# Variants of a minibinder against a replication initiator A N-terminal domain-containing protein

The target was a replication initiator A N-terminal domain-containing protein from Lachnospiraceae, possibly a single domain of it. Its site combined a loop, the end of a helix and a stretch near the C terminus. All complexes were modeled, and all binding outcomes were predicted from those models rather than measured.

Target sequence: MEFRKFDYIDRVHSSQYDFIRIPKAMMDNDGFFGALSIQAKLLYGLLLDRMAVSMKNHWMDEQNRAYIIYPIKEIAEDLSISQRKTSDYLSELEQFGLIEKKQRGQGKPSILYVKNFVYENV

Starting binder, 65 residues in three helices: DRRREKAIKDSVIFQLNSGVTEKDYRKVAKKHARKIYGDEMSEKEIEEKVEELVERAKEEYEKLQ

Structure prediction before any mutation:
């Protein structure tokens, strides 16, 4: 019986991956996004992936702004972290201005607006 | 050092324009400054720098209005 090992990456393997894509522009600690933790940046990448699904499904508000429905419990499961940590990382993004939470009426899940990380020069 | 200060100031201006509360953008600016200057400055020096940068950001934001 042979023991398992990881294979070297080759041309066939490189086309098979599913990624959470984190914007490279966010990774400079001395730059614009330096206040965000690595974990908040990872979470932002996950939210961007969910936005892609939302845009294909035409989930838009009355002002033609795309949104997602992504409960804290579900995010926590997808990242394999606690709901408390998930809430903390969402708060980082909200305080930074990269997301906006909107409560809806009774019995409806909250929605998230995910802002574009490409920022305007002011 | 000018680039680092600009990074903090520009993020504060962005947050002002996005409607982030003053409590929150001051908190973000302080976190940012601790990451950049934590090995070089005391906490008191960092707080003084943050206050300066926040006030400059507010002044610049008002000029853009």

Binder helices 1 and 2 initially lay across the target loop around Phe32 and the helix ending in Gln95 and Phe96. Each variant was compared with the parent sequence, the best design up to that point.

## S11F and L64M

S11F with L64M was predicted to impair binding. In helix 1, binder Ser11 had rested against target Phe32 and Phe96, while Leu64 in helix 3 only grazed target Val122. The variant could not be placed reliably, perhaps because a third aromatic ring crowded the space around position 11.

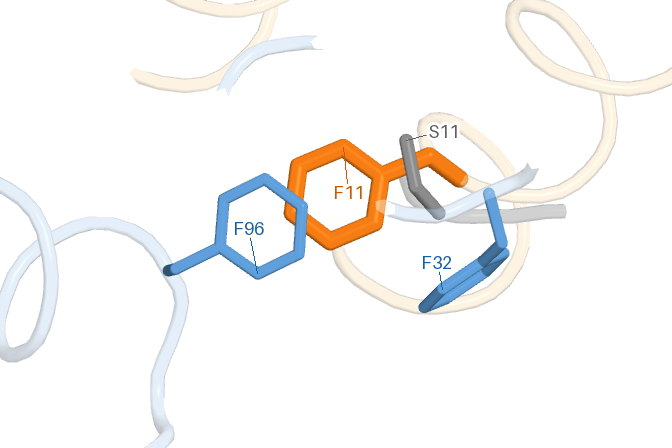
S11F beside target Phe32 and Phe96, with the old side chain in gray, the new one in orange and target residues in blue. Throughout, dashed lines are the polar contacts of just the one model drawn; the text counts only contacts that most of the models share.

## A7R and K31Y

The A7R/K31Y variant was a much poorer predicted binder. Binder Ala7 had sat against target Gly31, and Lys31 in helix 2 had lightly touched target Ala35 and Glu92. No dependable complex emerged. Arginine may have been too long for a close backbone approach, and tyrosine removed a positive charge near Glu92.

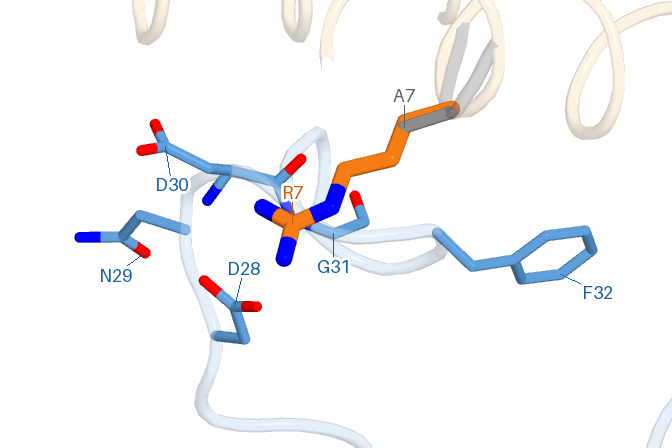
A7R, laid onto the earlier design's pose, with target Asp28 through Phe32.

## S11G, Q15L and D24N

Together, S11G, Q15L and D24N were predicted to be deleterious. Binder Gln15 in helix 1 had packed against target Phe96 and hydrogen-bonded to its backbone, and Asp24 in helix 2 had contacted target Gln95. The new arrangement was uncertain, but leucine cannot form that hydrogen bond, and glycine left no side chain facing the two phenylalanines.

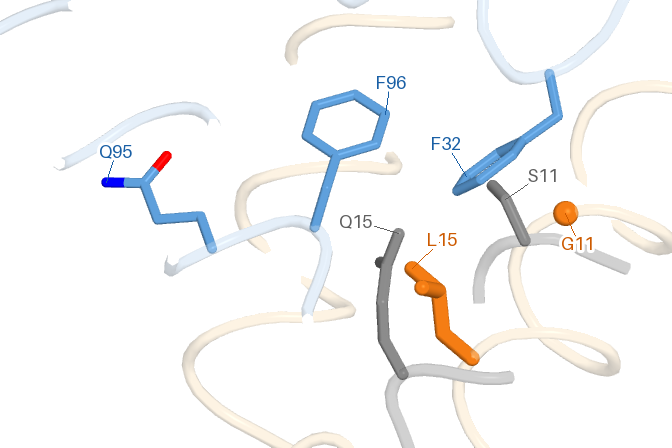
Q15L and S11G with target Phe32, Gln95 and Phe96.

## Q15L, V20T and D24S

Combining Q15L, V20T and D24S gave a poorer predicted binder. Binder Val20, in the loop after helix 1, had brushed target Glu94, Gln95 and Gly97. With no reliable placement, the loss of the Gln15 amide was again a plausible cause, though positions 20 and 24 had also changed. The parent sequence was retained.

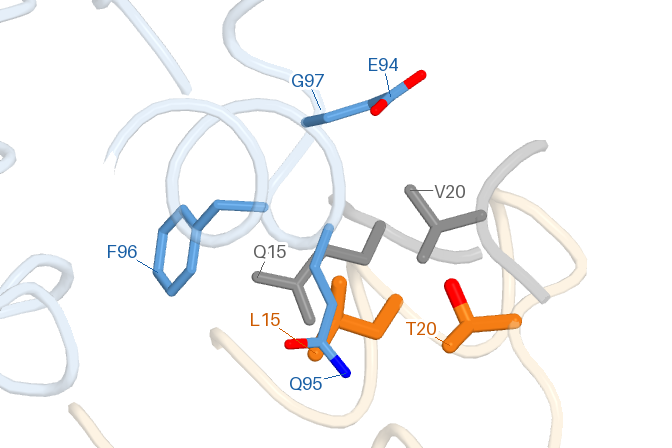
Q15L and V20T with target Glu94 through Gly97.

## Q15F, V20N and H32Y

Q15F, V20N and H32Y were predicted to impair binding severely. Binder His32 in helix 2 had hydrogen-bonded to the backbone of target Gly31 and lain against Phe32, Gly34 and Ala35. Larger rings now replaced both His32 and Gln15, which may explain why the model settled on no clear complex.

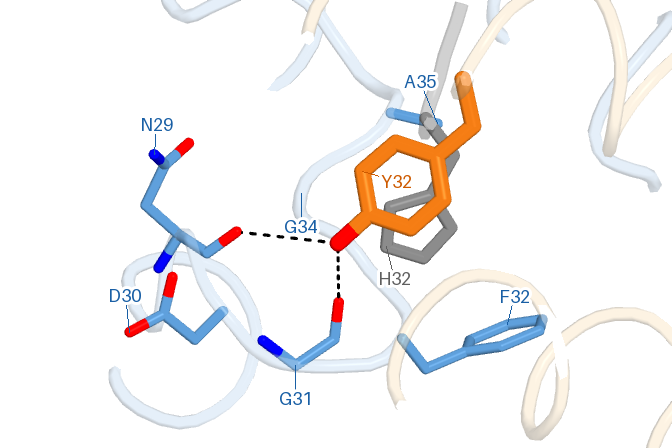
H32Y with the target loop, including Gly31, Phe32, Gly34 and Ala35.

## D10E, K31Y and L64F

The set D10E, K31Y and L64F was predicted to be strongly deleterious, and its binding mode was unresolved. Binder Asp10 in helix 1 had packed against target Phe32, and glutamate kept its charge while adding length. K31Y had now appeared in two much poorer variants, although never alone.

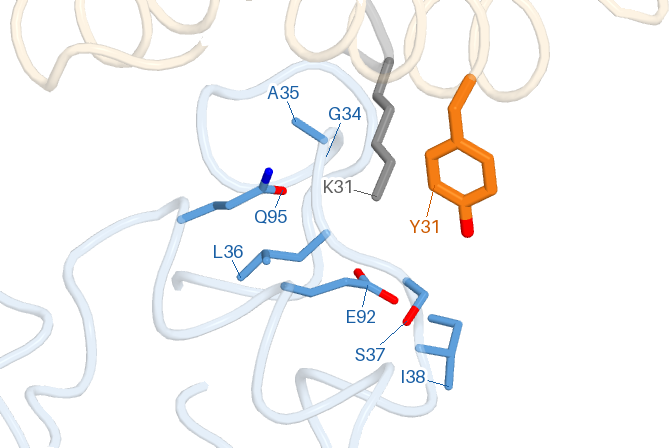
K31Y with nearby target residues, including Ala35, Glu92 and Gln95.

## Q15I and D24H

Q15I with D24H yielded a poorer predicted binder. Binder Ile15 lost the hydrogen bond to target Phe96 and only skimmed Gln95 and Phe96, while His24 stayed against Gln95. Elsewhere, binder Thr21 gained contact with Gln95 as Val28 lost it, and Lys35 hydrogen-bonded to target Asn29. These gains apparently did not offset the looser fit at position 15.

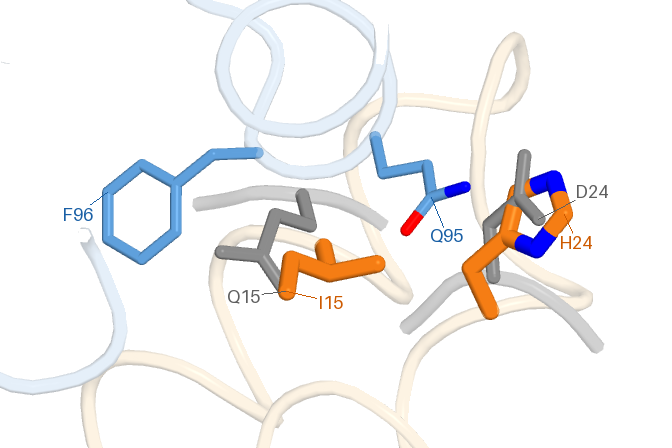
Q15I and D24H with target Gln95 and Phe96.

## V28E and L64W

V28E and L64W were predicted to impair binding greatly. Binder Val28 in helix 2 had packed against target Gln95 and Phe96, where a partly buried carboxylate would probably be costly. The placement was unreliable, so any effect of the bulky tryptophan at position 64 could not be judged.

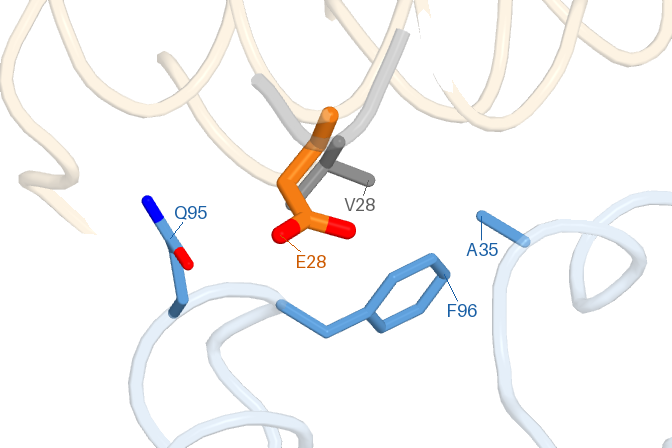
V28E with target Ala35, Gln95 and Phe96.

## V28T and H32F

The V28T/H32F variant was a far poorer predicted binder, without a well-defined complex. Threonine kept the shape of binder Val28 but made it polar beside target Phe96. Phenylalanine kept a ring at binder position 32 but lacked the nitrogen needed to bond with target Gly31. Either change could have mattered.

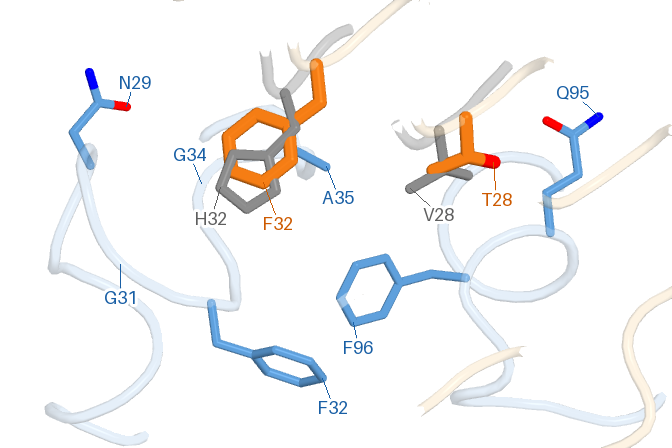
H32F and V28T with target residues including Gly31, Phe32, Gln95 and Phe96.

## D10E and D24P

D10E with D24P was predicted to be highly deleterious. Proline may have distorted helix 2 where binder Asp24 had met target Gln95, and the longer Glu10 may have fitted poorly against target Phe32. The model was too uncertain to distinguish these possibilities.

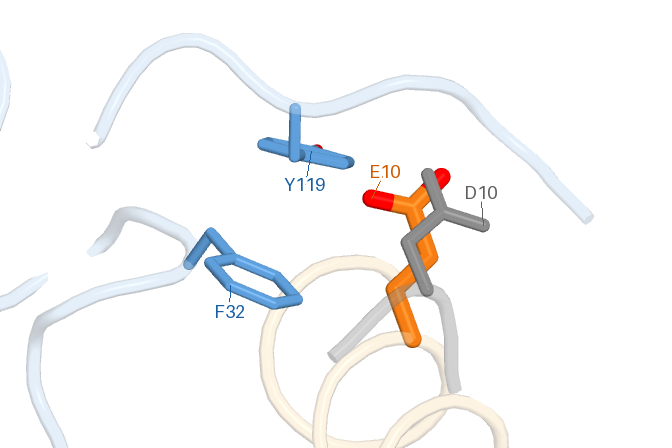
D10E with target Phe32 and Tyr119.

## H32M and I36R

H32M and I36R produced a much poorer predicted binder. Binder Ile36 in helix 2 had contacted target Asp30, so arginine might in principle have formed a salt bridge, but no convincing complex appeared. Methionine, like the earlier replacements of binder His32, probably could not reproduce its bond to target Gly31.

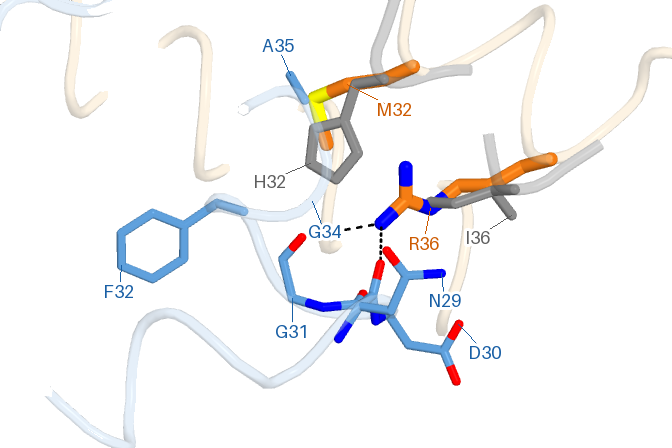
H32M and I36R with the target loop, including Asp30, Gly31 and Phe32.

## V20I and V28P

V20I with V28P was predicted to impair binding sharply, leaving the binder's position undetermined. The first edit was conservative and peripheral. The second put proline, which lacks a backbone NH, within helix 2 and probably disturbed the surface facing target Gln95 and Phe96.

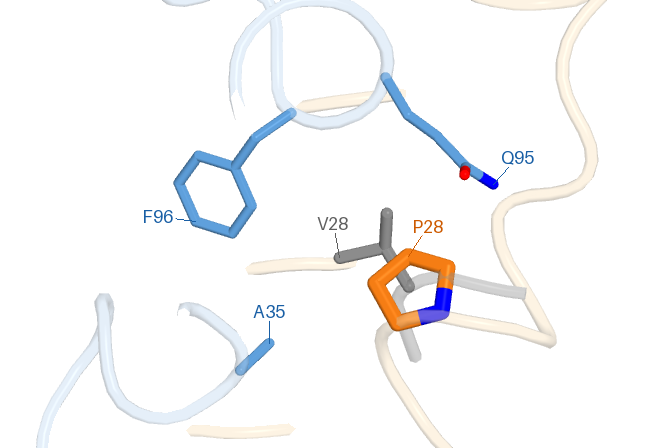
V28P with target Ala35, Gln95 and Phe96.

## R3Y, A7G and S11A

R3Y, A7G and S11A, all in helix 1, gave a far better predicted binder. Binder Arg3 had made no steady contact, whereas Tyr3 hydrogen-bonded to target Asp28 and packed against Asp28, Asp30 and Gly31. Gly7 lightly touched target Gly31 and Phe32, and Ala11 kept contact with both phenylalanines. Binder Phe14 gained target Phe96 and Gly97, and Asp10 gained Tyr119, while Asp24 left Gln95.

The smaller side chains may have let the helix settle closer while tyrosine extended the interface, but no edit was isolated. This variant became the parent sequence.

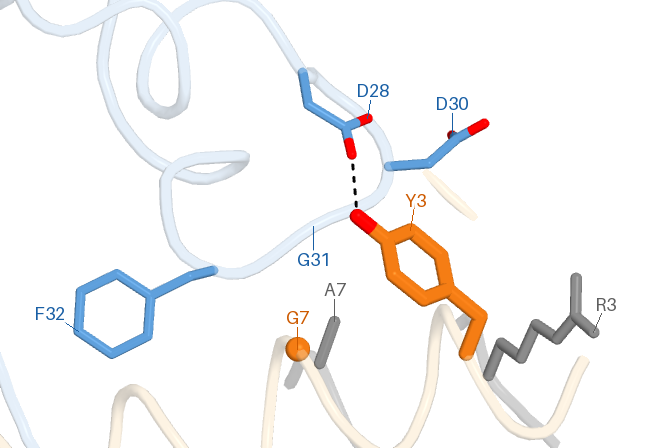
R3Y and A7G with target Asp28, Asp30, Gly31 and Phe32.

## A11G and V28I

A11G with V28I was predicted to be strongly deleterious and gave no trustworthy placement. Glycine removed the methyl group against target Phe32 and Phe96 and put a second flexible residue near binder Gly7. Isoleucine may also have been too large beside target Gln95 and Phe96.

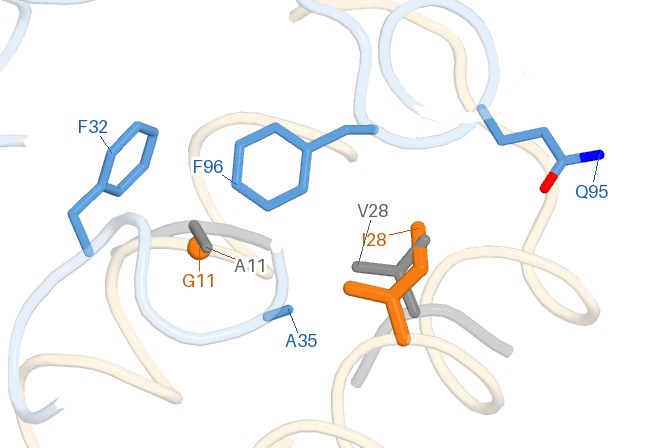
V28I and A11G with target Phe32, Ala35, Gln95 and Phe96.

## G7A, Q15R and S18N

G7A, Q15R and S18N were predicted to impair binding substantially. In helix 1, the backbone of binder Ser18 had hydrogen-bonded to target Lys115. The new complex was ill-defined. Arginine may have overreached the Phe96 backbone that Gln15 had engaged, and the restored methyl at position 7 may have crowded target Gly31.

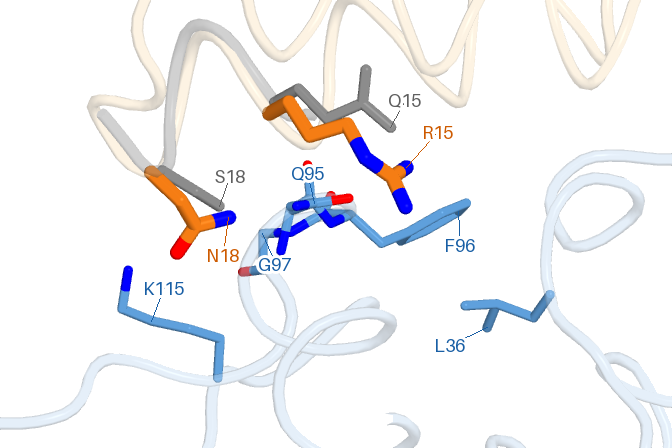
Q15R and S18N, laid onto the earlier design's pose, with target residues including Phe96, Gly97 and Lys115.

## G7A and Q15H

G7A with Q15H made a much poorer predicted binder, again with an uncertain placement. Histidine can donate a hydrogen bond, but its rigid ring may not have matched the geometry of binder Gln15 at target Phe96. Because G7A recurred, blame could not be assigned to position 15 alone.

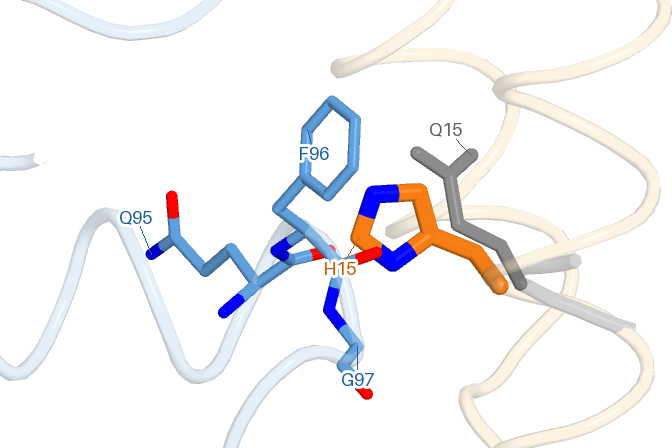
Q15H, laid onto the earlier design's pose, with target Gln95, Phe96 and Gly97.

## R4K and S18Q

R4K and S18Q were predicted to improve binding. Binder Lys4 in helix 1 lay against target Asp30, as Arg4 had. Gln18 hydrogen-bonded to target Lys115 and added packing against Gly97, and binder Asp24 regained target Gln95. The greater reach of glutamine was a plausible explanation, though it was not tested alone. Both edits entered the parent sequence.

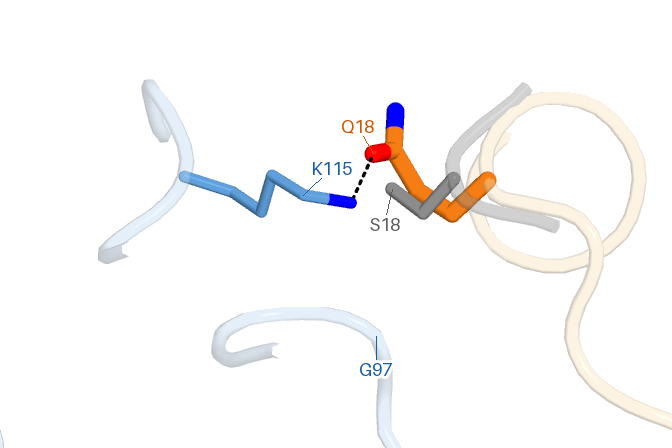
S18Q with target Gly97 and Lys115.

## D24T and E62K

D24T with E62K was predicted to be beneficial. Binder Thr24 packed against target Gln95 like the aspartate before it, and position 62 in helix 3 made no steady target contact either way. Binder Ile36 picked up target Asp30, while Val28 lost Phe96. These contacts did not clearly explain the gain. Both edits were carried forward.

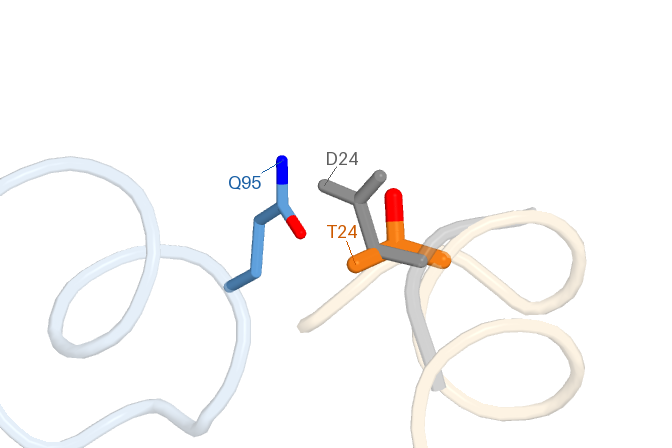
D24T with target Gln95.

## The final design

The best design carried R3Y, R4K, A7G, S11A, S18Q, D24T and E62K. It was a far better predicted binder than the start, with a confidently modeled interface.

Final sequence: DRYKEKGIKDAVIFQLNQGVTEKTYRKVAKKHARKIYGDEMSEKEIEEKVEELVERAKEEYKKLQ

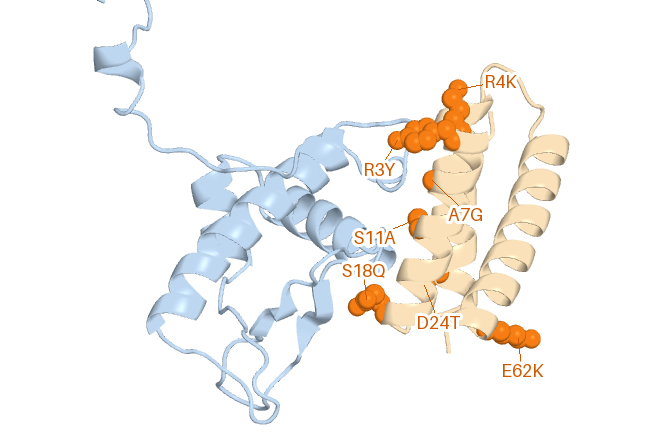
The final complex, with the target in pale blue, the binder in pale orange and side chains that differ from the start as orange spheres.

## What the predictions favor

The predictions favored a close fit of helix 1 over target Gly31, Phe32 and Phe96, with glycine at binder position 7, alanine at 11 and Phe14 spread across the hydrophobic patch of Phe32, Phe96, Leu98 and Phe117. Binder Tyr3 and Gln18 flanked this core, hydrogen-bonding to target Asp28 and Lys115.

Binder Gln15 and His32 supplied hydrogen bonds to the target backbone at Phe96 and Gly31, and every variant replacing either was a poorer predicted binder. Helix 2 was best served by threonine at 24 and valine at 28 against target Gln95. Its Lys31 formed a salt bridge with target Glu92, and its Lys35 bonded to the backbone of Gly34 and Leu36.

The predictions disfavored bulk at binder positions 7 and 11, glycine at 11, glutamate at 10, tyrosine at 31, replacement of Val28 and proline in helix 2. Since edits always came in groups, these preferences remained inferences.